User: The target is a DUF1934 domain-containing protein from Thomasclavelia.

Target sequence: MMEPIKVKYRSVFKYDSHQETIKFDTNGYLKNTSNGKTISFKGDKEIKIEIMLDKVILHNGKSVLHLVLNDEIVNEYETDYGVVLLKTKLISYQYENPLKLRYELYDGNNLISSVYLMVSYLQLEN

Starting minibinder sequence: MSEARKLLLEAFLQVAQAENLGGDPAVTFEEAIELVEAVRGEDPKFAEFAYKFFKKYWAEKAKQ

Predicted structure:
């Protein structure tokens, strides 16, 4: 059963010479699952975050990133024009609301970005 | 030419974030194309992929 929520989203992408901050509030949905929960909402495209005890799966449109605590995952980041291989390392992870993640994106062994993501949500009352 | 390739991947990520989440990427189309051309000799497949991705993004942006 999907429940309506209010979502506060913030991410910071740190690159070598600059950083980008993305911040917005929106309405979305929460779905409890057997092994966690899923938050979905729409930026310009549909965003879905699967939240499990030691793993988070980020869906940004058709692009998918797997974040596993204390593990390195090579992701096939899909676009309309092909696939980019991005390796992720989940550095820290707060499962409870707010969801807080720190992860790193690599091209092979080359660090491209350090990312902070925070998602807080509040169930909307009838 | 690993630096140019790294900067091209950074530009790709900025644009992908904007496409998915909204807002504007920090990189401009002109800067993104300069990076494509800098990488084309080293990694022509990645350069062509990035070129098509950037061209589509900014063509759609221009319609708005």
């Amino acid at each position: 059963m999907m429940e309506p929520i209010k979502v506060k989203y913030r991410s910071v992408f740190k690159y070598d010479s600059h950083q980008e901050t993305i911040k917005f509030d929106t309405n979305g949905y929460l779905k409890n699952t057997s092994n966690g929960k899923t938050i979905s909402f729409k930026g310009d495209k549909e965003i879905k975050i699967e939240i499990m005890l030691d793993k988070v799966i980020l869906h940004n449109g058709k692009s998918v990133l797997h974040l596993v605590l204390n593990d390195e995952i090579v992701n096939e980041y899909e676009t309309d024009y092909g696939v980019v291989l991005l390796k992720t390392k989940l550095i820290s992870y707060q499962y409870e609301n707010p969801l807080k993640l720190r992860y790193e994106l690599y091209d092979g062994n080359n660090l491209i970005s350090s990312v902070y993501l925070m998602v807080s949500y509040l169930q909307l009352e009838n | 030419m690993s630096e140019a390739r790294k900067l091209l991947l950074e530009a790709f990520l900025q644009v992908a974030q904007a496409e998915n989440l909204g807002g504007d990427p920090a990189v401009t189309f002109e800067e993104a194309i300069e990076l494509v051309e800098a990488v084309r000799g080293e990694d022509p497949k990645f350069a062509e992929f990035a070129y098509k991705f950037f061209k589509k993004y900014w063509a759609e942006k221009a319609k708005q």

All structures and outcomes here are computed predictions, with no experimental check.

Is predicted binding lower or higher after Leu13Phe in the binder?

Reply: Lower. Leu13, in helix 1, lightly brushes the target's Tyr15, Leu86, Leu105 and Ile112. With phenylalanine the binder cannot be placed reliably, so there are no new contacts to compare. The rigid ring may be too bulky for this hydrophobic patch. Leu13 stays.

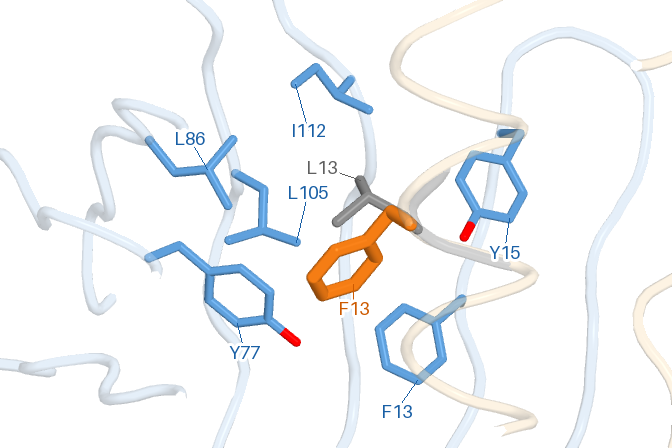
Leu13Phe, with the old side chain in gray, the new one in orange, and target residues including Tyr15, Leu86, Leu105 and Ile112 in blue. Only one of the repeated predictions is pictured each time, with dashes for its possible hydrogen bonds; a bond that most other predictions lack is treated as absent in the text.

User: Evaluate the effect of Glu10Gln on affinity.

Reply: Predicted affinity increases. Glu10, in helix 1, rests against the target's Tyr15 but puts a negative charge near its Asp16. Glutamine keeps the tyrosine contact and hydrogen bonds to the backbone of target Ile112, which binder Leu13 now also packs against. Trading repulsion for a hydrogen bond probably helps, even though binder Gln14 loses its bond to target His18. This variant becomes the parent sequence.

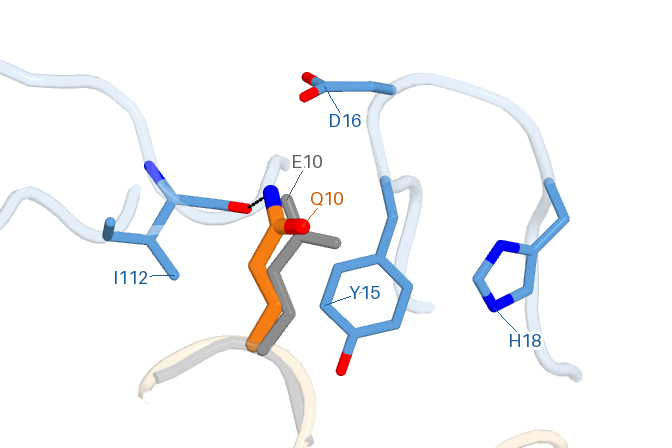
Glu10Gln with target Tyr15, Asp16, His18 and Ile112.

User: Would Gln10Met be preferred over the parent sequence?

Reply: No, the parent is predicted to bind far better. Methionine's side chain cannot replace glutamine's hydrogen bond to the backbone of target Ile112. That may contribute, but the variant has no dependable bound structure to show what changes.

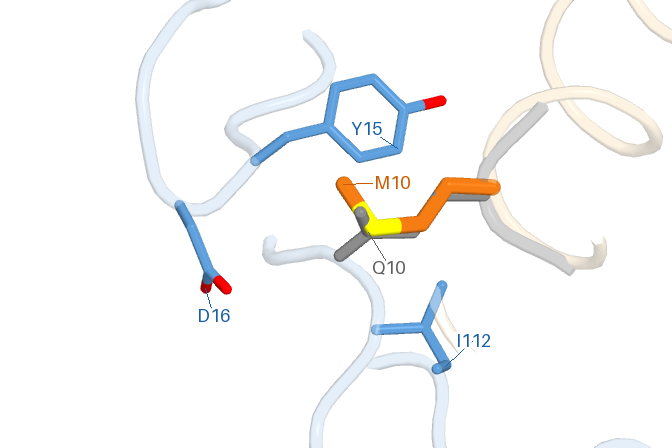
Gln10Met with target Tyr15, Asp16 and Ile112.

User: Is binding lower or higher after Leu13Ile?

Reply: Neither; it is predicted to be essentially the same. Isoleucine keeps leucine's contact with target Ile112 and also reaches target Phe13. An aliphatic side chain of equal size seems to fit, but the extra contact brings no clear benefit, so Leu13 stays.

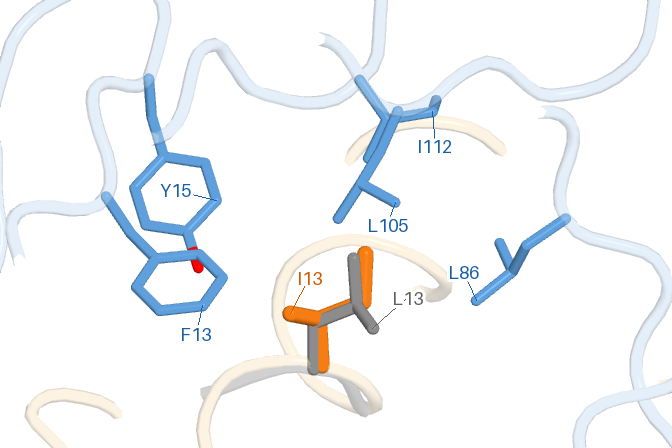
Leu13Ile with target Phe13, Leu105 and Ile112.

User: What does Arg5His/Leu21Met do to affinity?

Reply: Computed affinity decreases. Both swaps are in helix 1. Arg5 forms a salt bridge with target Asp107, which the shorter, mostly neutral histidine hardly reaches. Met21 meets the same target residues as leucine: Tyr9, Ile22, Phe24 and Ile47. The lost bridge or methionine's greater flexibility could be responsible, and this variant cannot separate them.

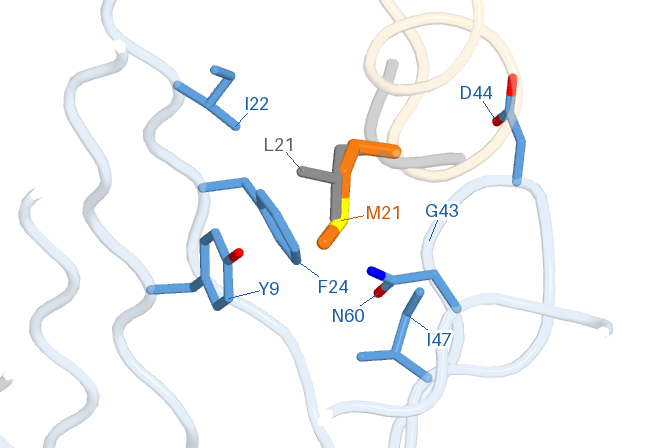
Leu21Met with target Tyr9, Ile22, Phe24 and Ile47.

User: Would Lys6Arg/Gln10Glu be preferred over the parent sequence?

Reply: No, the parent is expected to bind better. In helix 1, Arg6 keeps lysine's salt bridge to target Asp16 and its packing against target Ile112. Glu10 gives up the hydrogen bond to that isoleucine's backbone. Undoing the earlier glutamine swap is the likely cost, though arginine's own effect is unknown.

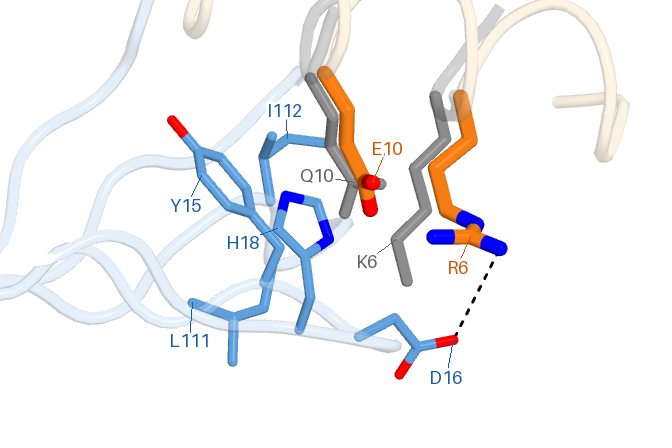
Lys6Arg/Gln10Glu with target Tyr15, Asp16 and Ile112.

User: Is binding lower or higher after Phe53Trp?

Reply: Modelled binding is essentially unchanged. Either ring at this helix 3 position lies against target Tyr81. The larger one finds no new partner, and the swap is not kept.

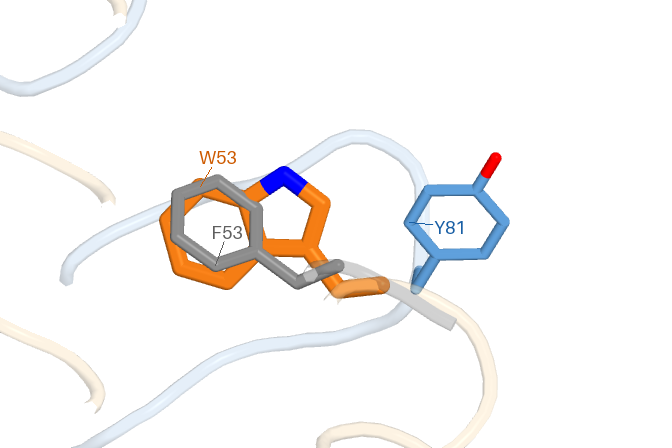
Phe53Trp with target Tyr81.

User: Evaluate the effect of Phe49Ile/Phe53Tyr on affinity.

Reply: Predicted affinity increases greatly. In helix 3, Phe49 spans the target's Thr79, Tyr81, Gly82 and Val84, whereas the smaller isoleucine touches just Tyr81 and Gly82. Binder Tyr53 keeps its position's contact with target Tyr81 and adds Thr79, while binder Lys56 loses its salt bridge to target Asp80. The helix may sit more comfortably with its bulk redistributed, but this variant alone cannot credit either swap. Both enter the parent sequence.

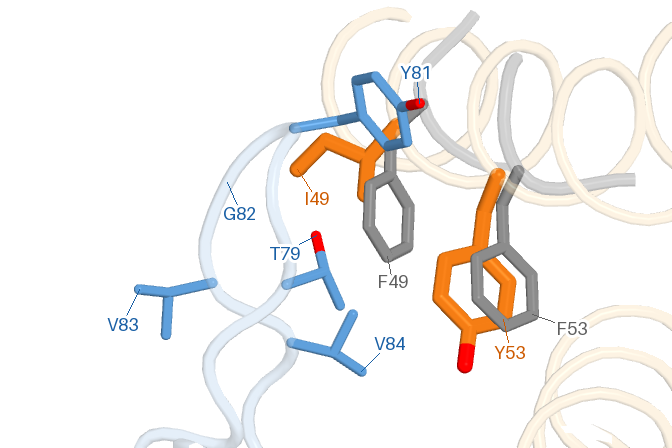
Phe49Ile/Phe53Tyr with target Thr79, Tyr81, Gly82 and Val84.

User: Would Glu19Trp/Gly22Gln be preferred over that parent?

Reply: No; neither is predicted to bind better. Glu19, in helix 1, has a salt bridge to target Lys45, which tryptophan only grazes. In the following loop, Gly22 scarcely meets the target, while glutamine hydrogen bonds to the backbone of target Lys23 and leans on target Phe24. Binder Asn20 also gains a hydrogen bond to target Lys45. Gains and losses may cancel, and neither swap is kept.

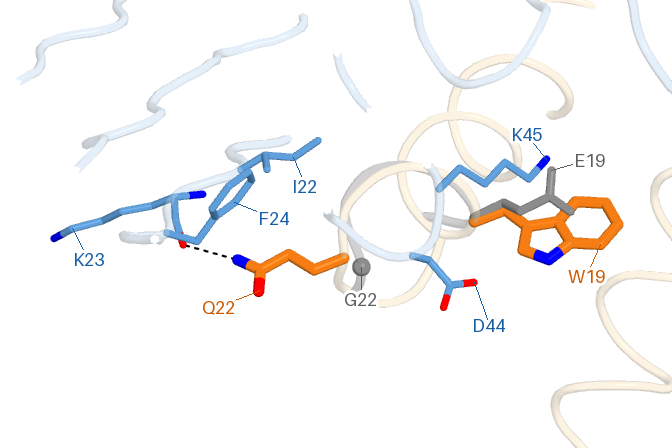
Glu19Trp/Gly22Gln with target Lys23, Phe24, Asp44 and Lys45.

User: Is binding lower or higher after Ala16Ile?

Reply: Lower, by the prediction. Ala16, in helix 1, only just reaches target Tyr77. Isoleucine presses against that ring, but binder Phe12 loses its packing with target Tyr77 and Thr79, and binder Leu13 loses target Ile112. The added bulk appears to displace useful neighbours.

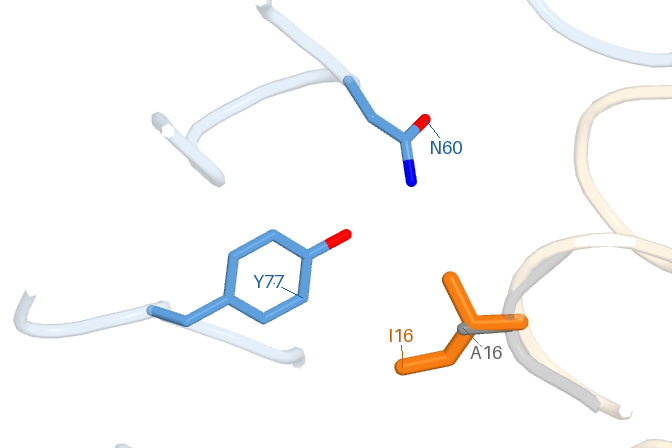
Ala16Ile with target Asn60 and Tyr77.

User: How does Ile49Val affect affinity?

Reply: It has no discernible effect on predicted affinity. Valine touches target Tyr81 and Gly82 just as isoleucine does, suggesting that the extra carbon matters little. The parent sequence keeps Ile49.

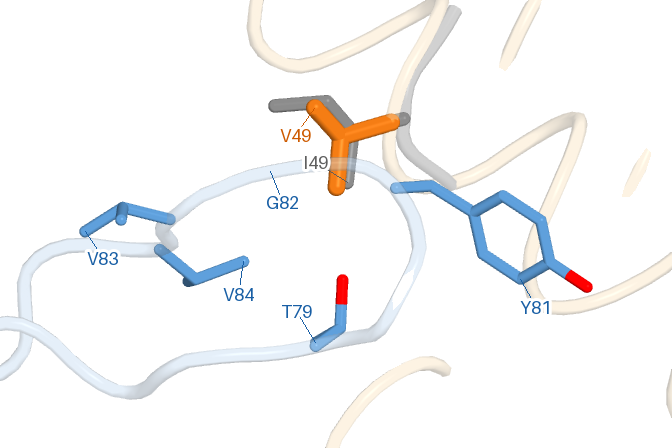
Ile49Val with target Tyr81 and Gly82.

User: Would Arg5Glu/Asn20His be preferred over the parent sequence?

Reply: No; the two are expected to bind about equally. Glu5 replaces the salt bridge to target Asp107 with a nearby like charge. At the other end of helix 1, His20 keeps the backbone hydrogen bonds to target Asp44 and Lys45, adds packing against Lys45, and exchanges a hydrogen bond to target Tyr77 for one to the backbone of target Asn60. Either histidine offsets a loss at position 5 or both swaps matter little. Neither is carried forward.

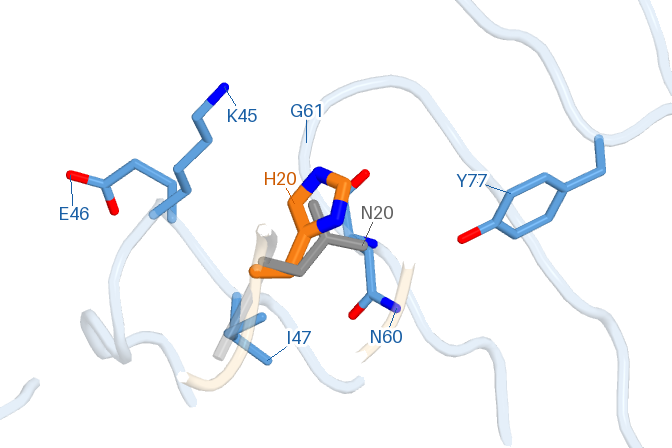
Asn20His with target Lys45, Asn60 and Tyr77.

User: Is binding lower or higher after Leu21Trp?

Reply: Predicted binding is lower. Tryptophan retains leucine's contacts with the target's Tyr9, Ile22, Phe24 and Ile47 and reaches its Phe41 too. However, binder Asn20 loses its backbone hydrogen bond to target Lys45, so the large ring may push this end of the helix out of position.

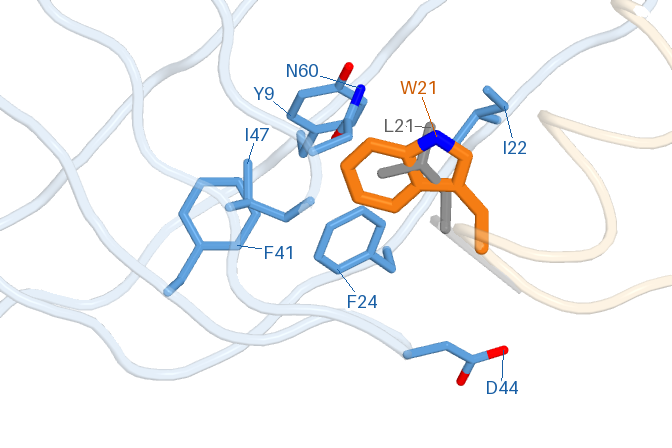
Leu21Trp with target Tyr9, Ile22, Phe24, Phe41 and Ile47.

User: Evaluate the effect of Tyr53Phe on affinity.

Reply: Computed affinity shows no discernible change. Phenylalanine keeps the contact with target Thr79 and loses the one with Tyr81, while binder Lys56 regains its salt bridge to target Asp80. Since the hydroxyl seems dispensable, Phe49Ile probably supplies most of the earlier paired gain. Tyr53 stays.

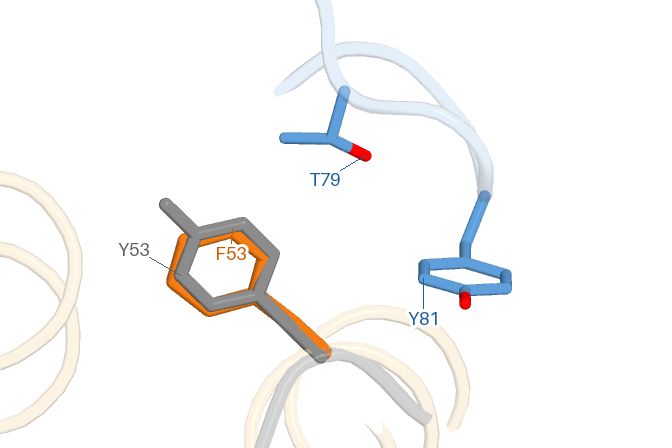
Tyr53Phe with target Thr79 and Tyr81.

User: Would Lys52Ile be preferred over the parent sequence?

Reply: No, the parent is predicted to bind better. Both side chains at this helix 3 position touch target Tyr81. The losses lie elsewhere: binder Leu13 leaves target Leu105 and Ile112, and binder Asn20 loses its hydrogen bond to target Tyr77. That suggests a shift in how the whole binder sits.

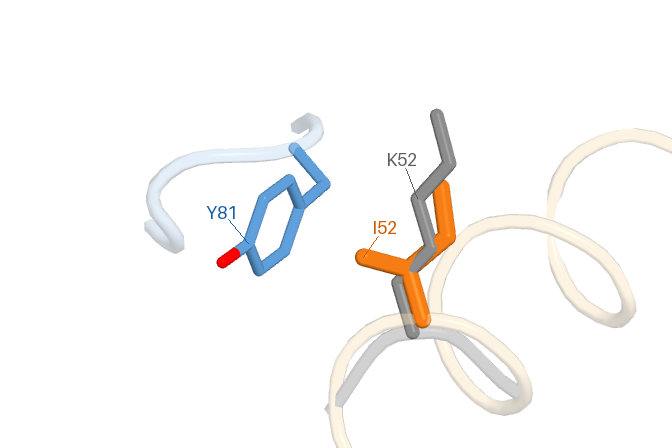
Lys52Ile with target Tyr81.

User: Is binding lower or higher after Lys52Thr?

Reply: Modelled binding is lower. The contact with target Tyr81 persists and binder Ala16 gains one with target Tyr77, but the binder's Leu13, Asn20 and Leu21 lose contacts with target Leu105, Tyr77 and Phe24, respectively. Threonine and isoleucine both remove a charge and branch close to the backbone, and either feature might unsettle the helix.

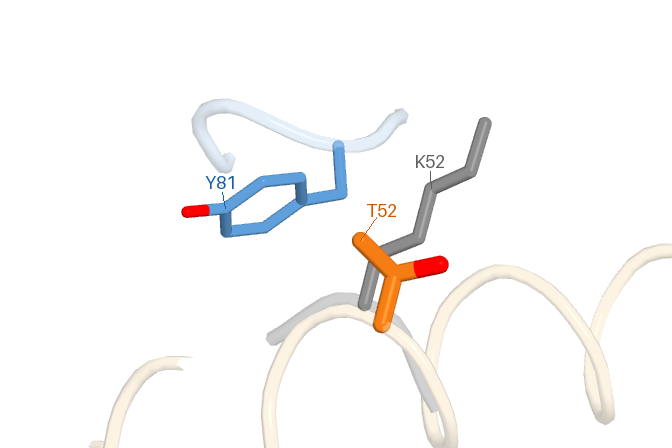
Lys52Thr with target Tyr81.

User: What is the effect of Phe12Leu on affinity?

Reply: Predicted affinity decreases. Phe12, in helix 1, covers the target's Tyr77, Thr79 and Val84, whereas leucine merely skims Val84. The binder's Met1 and Leu13 also lose packing. The broad ring seems necessary to span this surface.

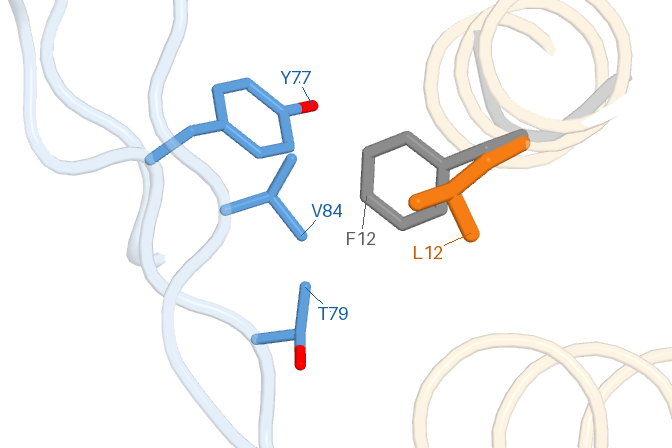
Phe12Leu with target Tyr77, Thr79 and Val84.

User: Would Phe46Leu be preferred over the parent sequence?

Reply: Yes, it is predicted to bind better. Both residues at this helix 3 position sit against target Val84, so the contacts do not explain the gain. The smaller leucine may simply fit with less crowding. It joins the parent sequence.

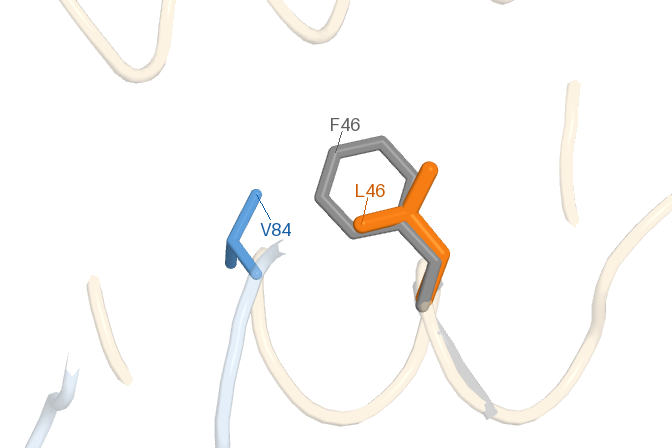
Phe46Leu with target Val84.

User: Is binding lower or higher after Gln17Asn?

Reply: Higher, as computed. In helix 1, asparagine keeps glutamine's packing against target Phe13 and Ile22 and adds a hydrogen bond to target Glu20. Binder Lys6 also gains one to the backbone of target Leu111. Against that, the backbone of binder Ala26 releases target Glu20, and binder Leu13 loses target Ile112. The shorter amide may suit the spacing better, and it is kept.

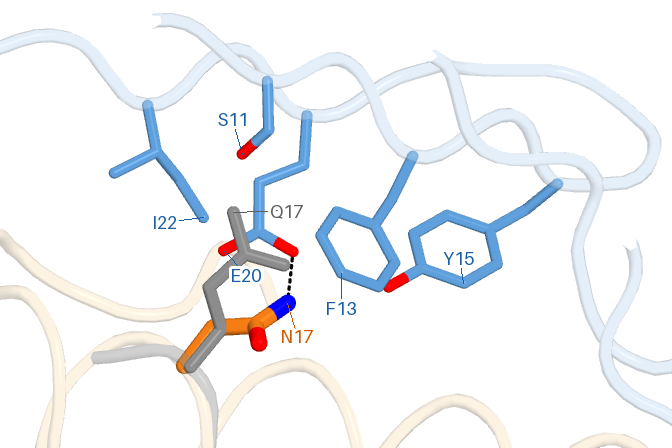
Gln17Asn with target Phe13, Glu20 and Ile22.

User: Which design ranks best overall?

Reply: The one carrying Glu10Gln/Gln17Asn/Phe46Leu/Phe49Ile/Phe53Tyr. It is predicted to bind far better than the start, with a confidently modelled interface.

Final sequence: MSEARKLLLQAFLQVANAENLGGDPAVTFEEAIELVEAVRGEDPKLAEIAYKYFKKYWAEKAKQ

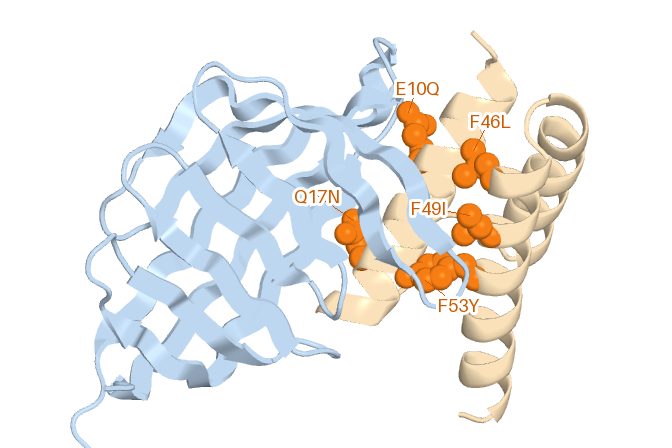
The final complex, with the target in pale blue, the binder in pale orange, and side chains that differ from the start as orange spheres.

User: What does this target want from a binder?

Reply: The predictions favor closely sized hydrophobic side chains against the target's strands. On binder helix 1, that means an aromatic ring at 12, leucine or isoleucine at 13, a small alanine at 16, and leucine at 21 among the target's Tyr9, Ile22, Phe24 and Ile47.

They also favor neutral amides near the target's acidic residues: binder Gln10 bonds to the target backbone without repelling Asp16, and binder Asn17 pairs with target Glu20. The best design keeps the backbone bonds of its Asn20 and the salt bridges from its Arg5 and Lys6 to target Asp107 and Asp16, though no variant isolates their value.

On helix 3, they favor leucine at 46, isoleucine or valine at 49, lysine at 52 and a retained aromatic ring at 53, facing the target stretch from Thr79 to Val84.

They disfavor glutamate or methionine at binder position 10, leucine at 12, phenylalanine at 13, 46 and probably 49, extra bulk at 16 or 21, and isoleucine or threonine at 52. A larger side chain that gains a contact can still lower predicted affinity when its neighbours lose theirs.